The target is a tetrahaem cytochrome domain-containing protein from Gammaproteobacteria: MKTILTAMLSLLLTVTASWVYADAEPDWKSLATEYTLKPHHQKLKFDCVMCHQGNDPEAFEPLETESCLSCHGSAKIVADRLQFMDPNHTNPHNSFHDGLSLDCYECHAEHEPSTNLCADCHTTTSWMGKVP

The starting binder was a nanobody, numbered here sequentially along its chain: QVQLQESGGGLVQAGGSLRVSCAASGRIVSKYLMAWFRQAPGKEREFLAAMNSKGSTKYGDSVRGRFTISRDYAKNSVDLQLDGLRPEDTAVYYCAAVFRKRITVRPENYRYWGQGTQVTVSS

Predicted starting complex, target first:
Amino acid sequence: MKTILTAMLSLLLTVTASWVYADAEPDWKSLATEYTLKPHHQKLKFDCVMCHQGNDPEAFEPLETESCLSCHGSAKIVADRLQFMDPNHTNPHNSFHDGLSLDCYECHAEHEPSTNLCADCHTTTSWMGKVP
Amino acid sequence: QVQLQESGGGLVQAGGSLRVSCAASGRIVSKYLMAWFRQAPGKEREFLAAMNSKGSTKYGDSVRGRFTISRDYAKNSVDLQLDGLRPEDTAVYYCAAVFRKRITVRPENYRYWGQGTQVTVSS
């Protein structure tokens, strides 16, 4: 009886220890505070994995355009939202420089301020609002 | 997540050469726009060179023909070769990175910065 009880207790301790260390979850609440979303996405209450692949935040990579378009549809759909700018040649999503091929991340950032790519060469204050 | 560490600064005589290196964490060297800036005391940060993920480069006018940016994938680093050094090249040299394809010379467009390495050029 003593040897069986000792072996069962040792097996139980090894199983519980493995579970505790192997199942540690990321601190999603702390990450959400550190990596805030833009207001339009904040209202939708996205989890991190709605945009990022996998469930290991240490392995997250910057999002490519395809990730944005999985919800936004296509570059043409996004450009058509601003087609009223096309007659003035000021639609940033359908420019003479890139047409529909400009990657979203050239201007847009989710967890930091977005940048205005056009301002590197143009004075944009009369025709371009703040990049969301 | 993104961490940058410069090295290779030091004291060198005018006309000499020095190589500064920017070690990066993760896949930064292969995916990010990488740049070098410098800042002398009392001056604004000055753009020196950049290289994007496709290997396109741009140089500041004051260093064109003297400085060369390159990638070292084995070390996961972006290096700046400083040739023909002059006393006015004395500054802290900073590495910077941003997830962006299109090159920019503006410091405010770079998200991540190293701590800097001192380069001192004696006359």
């Amino acid at each position: 009886m003593k040897t069986i009880l000792t072996a069962m207790l040792s097996l139980l301790l090894t199983v519980t220890a493995s579970w505790v260390y192997a199942d540690a979850e990321p601190d999603w609440k702390s990450l959400a505070t550190e990596y805030t979303l833009k207001p339009h996405h904040q209202k939708l209450k996205f989890d991190c994995v709605m945009c990022h692949q996998g469930n290991d935040p240490e392995a997250f990579e910057p999002l490519e355009t395809e990730s944005c378009l999985s919800c936004h549809g296509s570059a043409k759909i996004v450009a058509d939202r601003l087609q009223f700018m096309d007659p003035n040649h000021t639609n940033p999503h359908n420019s003479f420089h890139d047409g529909l091929s400009l990657d979203c991340y050239e201007c847009h950032a989710e967890h930091e301020p977005s940048t205005n790519l056009c301002a590197d060469c143009h004075t944009t204050t009369s025709w371009m609002g703040k990049v969301p | 997540q993104v961490q940058l560490q410069e090295s290779g600064g030091g004291l060198v005589q005018a006309g000499g050469s020095l190589r500064v290196s920017c070690a990066a964490s993760g896949r930064i060297v292969s995916k990010y726009l990488m740049a070098w800036f410098r800042q002398a005391p009392g001056k604004e940060r000055e753009f020196l060179a950049a290289m994007n993920s496709k290997g396109s480069t741009k140089y500041g006018d004051s260093v064109r023909g003297r400085f060369t940016i390159s990638r070292d994938y084995a070390k996961n680093s972006v290096d700046l070769q400083l040739d023909g050094l002059r006393p006015e090249d004395t500054a802290v040299y900073y590495c910077a990175a941003v997830f962006r394809k299109r090159i920019t010379v503006r410091p405010e467009n770079y998200r991540y910065w190293g701590q800097g390495t001192q380069v001192t050029v004696s006359s």

The site was acidic, with target residues Glu61, Glu64, Asp98, Glu106, Glu112 and Asp120 alongside the packing surfaces of Pro62, Tyr105 and Leu117. The nanobody met it mainly through CDR3, with some help from CDR1. All structures and outcomes below were computed, not measured. Each variant carried two binder mutations and was compared with its parent, the best design up to then.

Alanine in place of Tyr32 (CDR1) and methionine in place of Phe99 (CDR3) were together predicted to be neutral. Alanine gave up the contact with target Pro62, while methionine lay against target Pro62 and Tyr105 as phenylalanine had. Neither ring seemed essential here, and the starting design remained the parent.

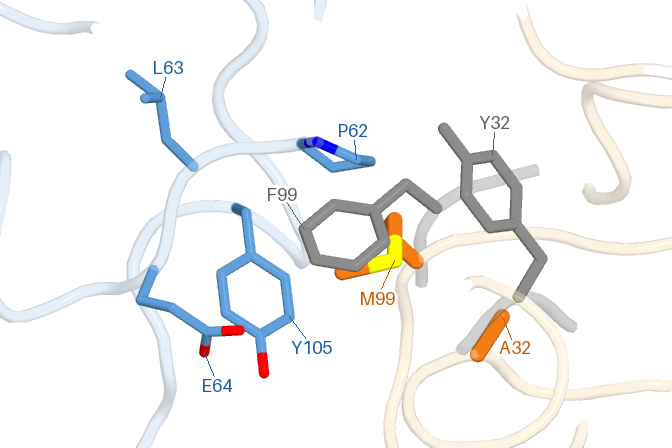
Ala32 and Met99 near target Pro62 and Tyr105, with old side chains gray, new ones orange and target residues blue. These views use one predicted model apiece and draw its polar contacts as dashes; the discussion ignores those that don't recur across predictions.

With tryptophan in place of Phe99 and asparagine in place of Arg111, both in CDR3, predicted binding was stronger. The larger ring kept the old packing, reached target Glu64 and hydrogen-bonded to the target's Leu63 backbone, which a phenylalanine side chain cannot do. Asn111 still touched target Glu112, without the salt bridge. Both mutations were carried forward.

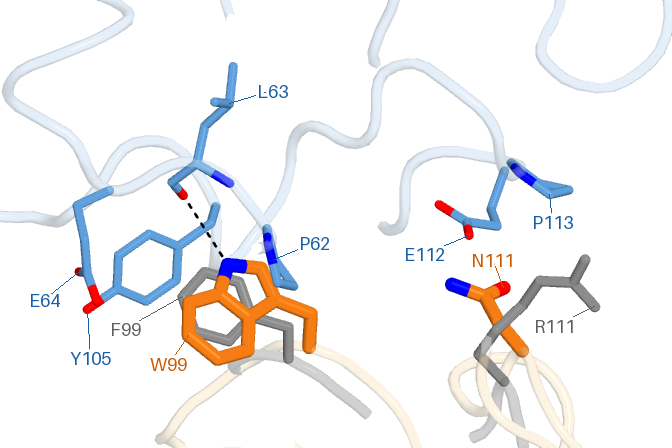
Trp99 and Asn111 with target Leu63, Glu64 and Glu112.

Tryptophan in place of Arg102 (CDR3) and leucine in place of Asn111 made a poorer predicted binder. Trp102 kept the contacts with target Glu106 and Leu117 but lost the salt bridge to target Asp98. Leucine rested on target Glu112 much as asparagine had, so the missing charge was a plausible cause.

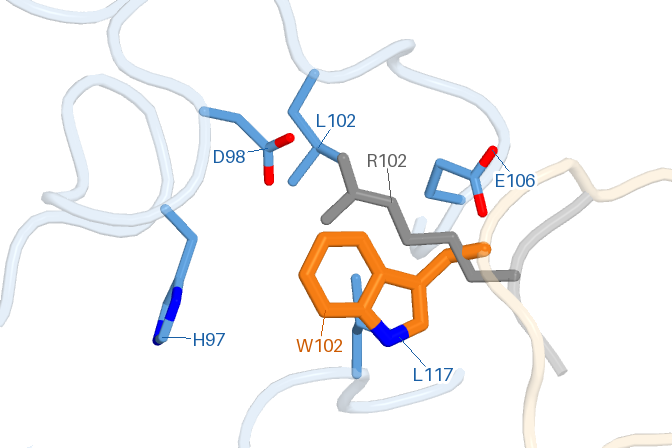
Trp102 with target Asp98, Glu106 and Leu117.

The variant with glycine in place of Ile28 (CDR1) and tyrosine in place of Trp99 was predicted to bind more tightly, and became the parent. Tyrosine kept the bond to target Leu63 but no longer reached target Glu64. Ile28 had made no steady contact, and glycine only grazed the target. However, binder Arg27 gained hydrogen bonds to the target's Tyr35 and Pro57 backbone, and binder Gln1 to its Glu34 backbone. Glycine may have let CDR1 settle closer.

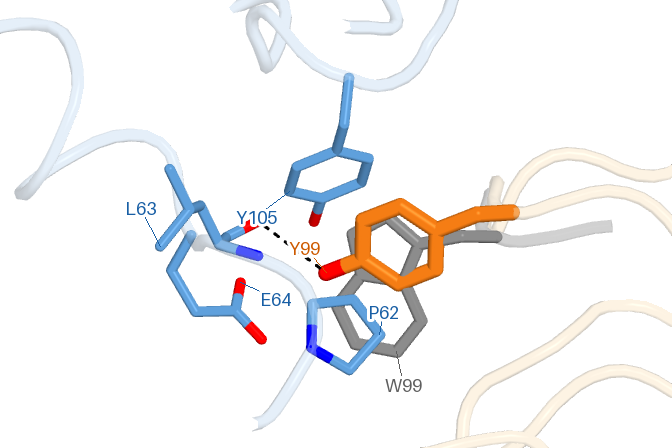
Tyr99 with target Pro62, Leu63 and Tyr105.

Isoleucine in place of Tyr99 and tyrosine in place of Lys101 (CDR3) were predicted to be very harmful. Isoleucine lost the bond to target Leu63 and the packing against target Tyr105, while Tyr101 could not replace lysine's salt bridge to target Glu64. Either loss could have mattered.

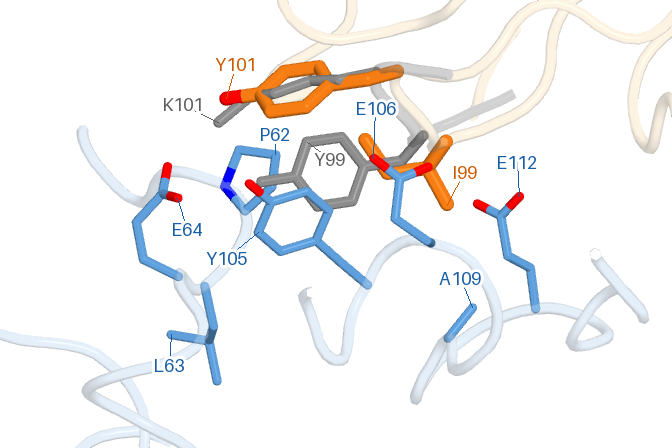
Ile99 and Tyr101 with target Leu63, Glu64 and Tyr105.

With glutamine in place of Gly28 and tyrosine in place of Asn111, predicted binding was weaker. Glutamine found no lasting partner, and neighbouring binder Arg27 let go of target Pro57 and Glu58, consistent with glycine helping to position the loop. Tyr111 lay against target Glu112 and Pro113 but lacked asparagine's hydrogen bond to the Pro113 backbone.

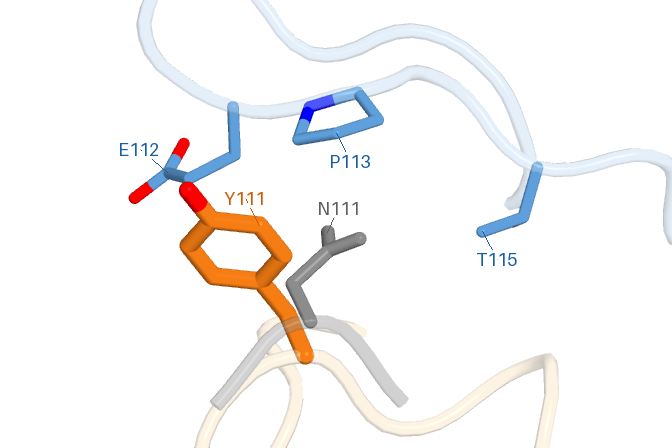
Tyr111 with target Glu112 and Pro113.

Leucine in place of Asn109 (CDR3) and arginine in place of Asn111 gave a much poorer predicted binder. The asparagines had hydrogen-bonded to the target's Asp120 and Pro113 backbone, respectively, and both bonds gave way to simple packing. A nonpolar leucine against a carboxylate was probably a poor exchange.

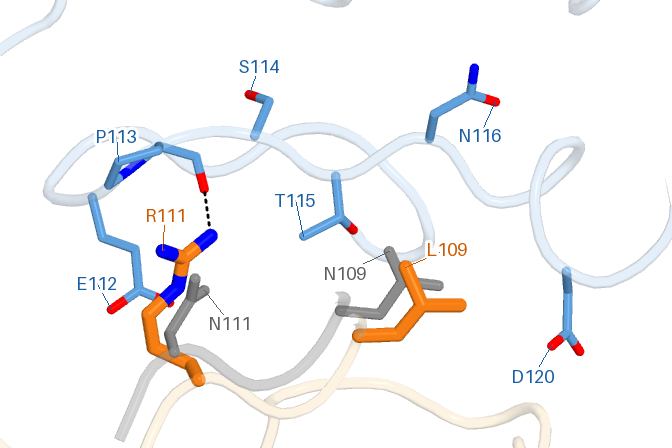
Leu109 and Arg111 with target Pro113 and Asp120.

Serine in place of Thr104 (CDR3) and arginine in place of Asn111 were predicted to be deleterious. Serine preserved the hydrogen bond to target Asp120. Arginine kept the bond to target Pro113 but stopped packing against target Glu112, which also lost its bond to binder Tyr32. Despite its positive charge, arginine may have fitted this spot less well.

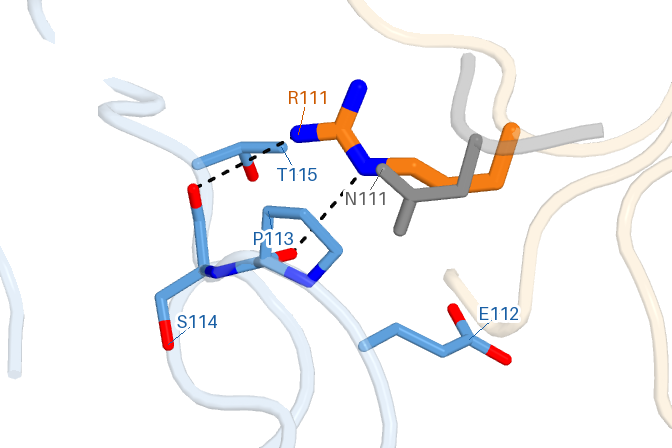
Arg111 with target Glu112 and Pro113.

Tryptophan in place of Tyr99 and serine in place of Thr104 were predicted to be beneficial, and both were kept. Tryptophan regained the packing against target Glu64, while serine again held target Asp120. The broader ring was the likelier contributor, which would suggest that the earlier gain with Tyr99 came from Gly28, though none of these mutations was tested alone.

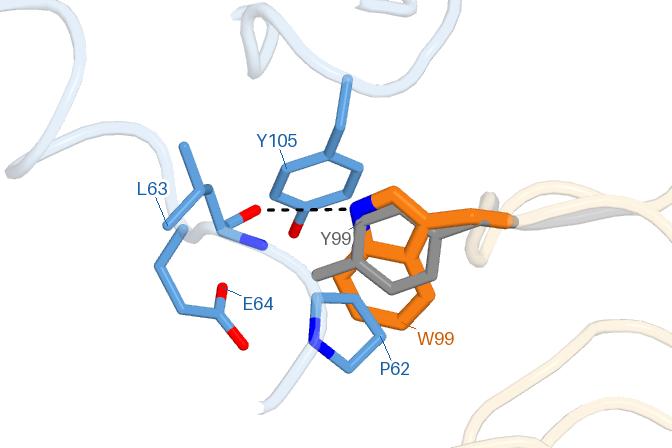
Trp99 with target Pro62, Glu64 and Tyr105.

With isoleucine in place of Val98 and glutamate in place of Arg100, both in CDR3, predicted binding was far weaker. Position 98 only brushed the target in either form. Arg100, however, had formed a salt bridge with target Glu106 and engaged target Thr115 and Leu117. Glutamate lost all of this and was probably repelled by the acidic surface.

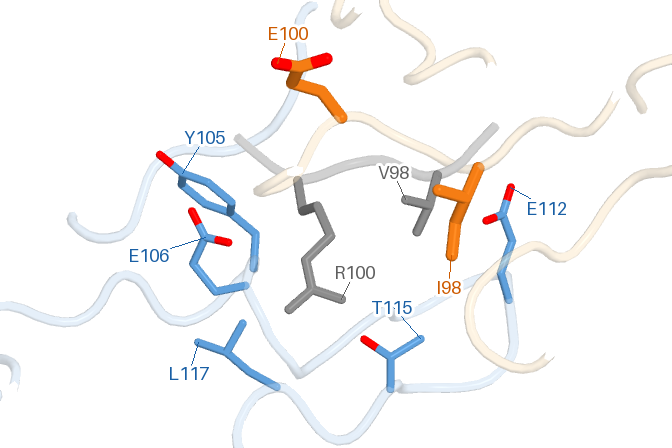
Ile98 and Glu100 with target Glu106, Thr115 and Leu117.

The variant with arginine in place of Lys31 and lysine in place of Tyr32, both in CDR1, was predicted to bind much more weakly. Arg31 kept the salt bridge to target Glu61 and added one to target Glu64, while Lys32 left target Pro62. The contacts did not explain so large a drop, since Ala32 had lost the same packing in a neutral variant.

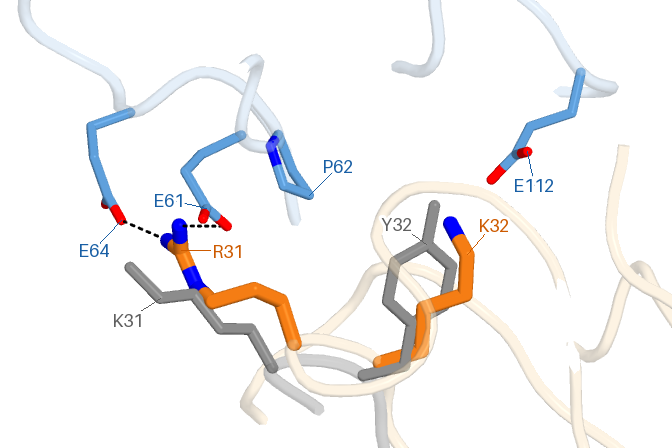
Arg31 and Lys32 with target Glu61, Pro62 and Glu64.

Glutamate in place of Trp99 and serine in place of Asn109 were predicted to be strongly deleterious. The complex could not be modelled reliably, so the new contacts were unknown. Replacing a large ring with an acid near target Glu64 was probably costly, and serine may have been too short to reach target Asp120.

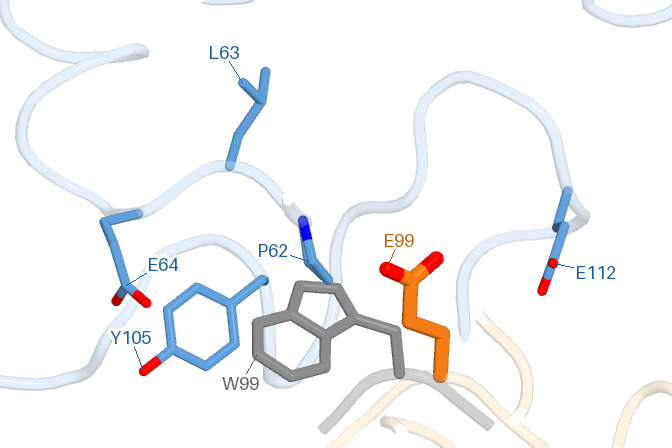
The Glu99 mutation with target Pro62, Glu64 and Tyr105.

Serine in place of Gly28 and tyrosine in place of Ser104 produced a far poorer predicted binder. Again, no trustworthy arrangement emerged. Both threonine and serine at 104 had offered a hydroxyl to target Asp120, and tyrosine, which carries its hydroxyl beyond a bulky ring, may not have fitted.

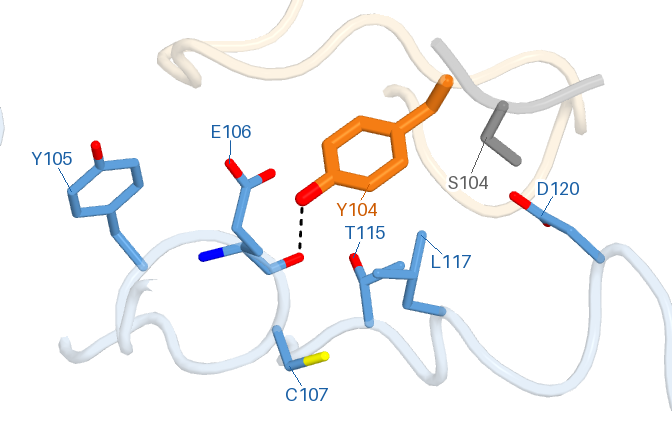
The Tyr104 mutation with target Leu117 and Asp120.

Leucine in place of Tyr32 and tyrosine in place of Arg100 were predicted to be very harmful. Leucine lost target Pro62, and Tyr100 leaned on target Tyr105, abandoning arginine's network around target Glu106. Binder Trp99 also lost its hold on target Leu63 and Tyr105, suggesting that the disturbance spread along the loop.

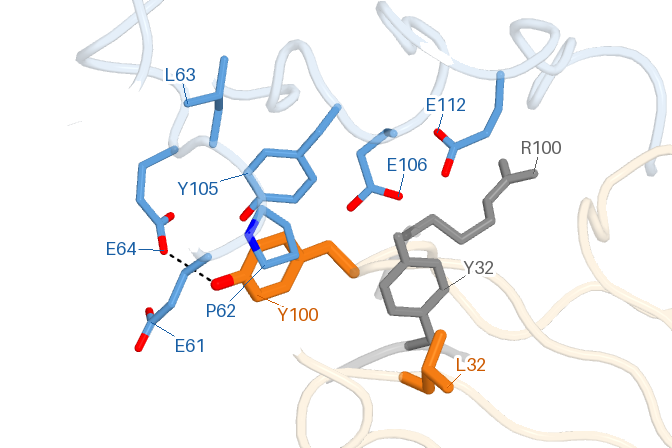
Leu32 and Tyr100 with target Pro62, Tyr105 and Glu106.

Aspartate in place of Lys54 (CDR2) and arginine in place of Asn109 made a better predicted binder, which became the parent. Position 54 had no steady contact before or after. Arg109 traded asparagine's bonds to target Asn116 and Asp120 for a salt bridge to target Glu106, a hydrogen bond to target Thr115 and packing against target Leu117. Binder Arg100 ceded its Glu106 salt bridge, while binder Arg106 gained one with Asp120. This rearrangement probably helped, though a contribution from Asp54 could not be excluded.

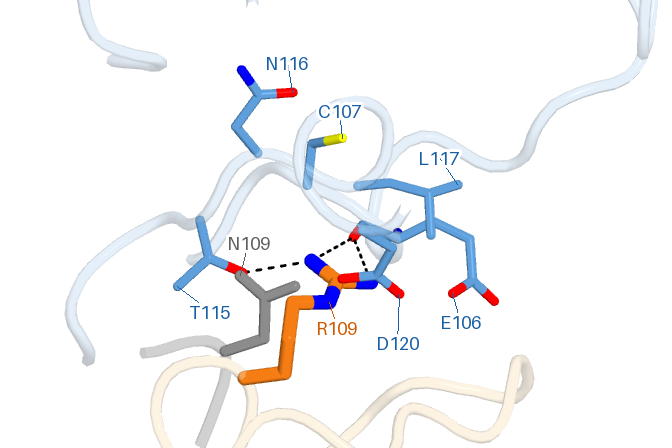
Arg109 with target Glu106, Thr115 and Leu117.

With asparagine in place of Arg100 and threonine in place of Arg102, predicted binding was weaker. Arg100 had hydrogen-bonded to target Thr115 and to the target backbone from Tyr105 to Cys107, whereas asparagine merely touched Glu106. Threonine bonded to target Glu106 but lost the salt bridge to target Asp98. The shorter, neutral side chains apparently lacked the necessary reach and charge.

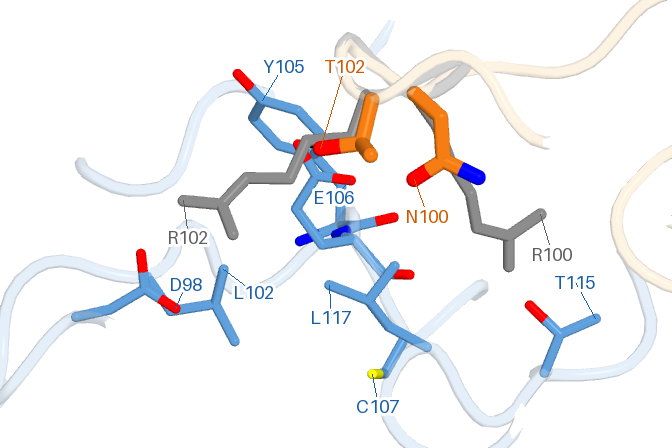
Asn100 and Thr102 with target Asp98, Glu106 and Thr115.

The best design overall carried Gly28, Asp54, Trp99, Ser104, Arg109 and Asn111, and was predicted to bind far more tightly than the start, with a confidently modelled interface: QVQLQESGGGLVQAGGSLRVSCAASGRGVSKYLMAWFRQAPGKEREFLAAMNSDGSTKYGDSVRGRFTISRDYAKNSVDLQLDGLRPEDTAVYYCAAVWRKRISVRPERYNYWGQGTQVTVSS

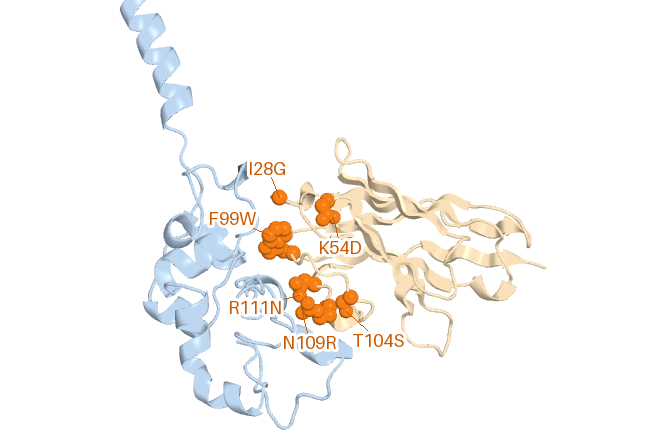
The final complex, with the target pale blue, the binder pale orange and the side chains that differ from the start as orange spheres.

For this target, the predictions favor a CDR3 rich in long, basic side chains: binder Arg100 and Arg109 around target Glu106 and Thr115, Lys101 toward target Glu64, and Arg102 toward target Asp98. At binder position 99 they favor a large ring that can donate a hydrogen bond, covering target Pro62 and Tyr105 while bonding to the Leu63 backbone. Smaller binder residues are favored in support, with a compact hydroxyl at 104 for target Asp120, asparagine at 111 beside target Glu112 and Pro113, and glycine at 28.

The predictions disfavor acids at binder positions 99 and 100, loss of positive charge from 100 to 102, bulk at 104 and leucine at 109. Extra positive charge alone was not enough, as the variants introducing Lys32 or Arg111 showed. Because the mutations came in pairs, each preference is an inference, but together they favor basic side chains placed where they can reach a specific acid or backbone carbonyl.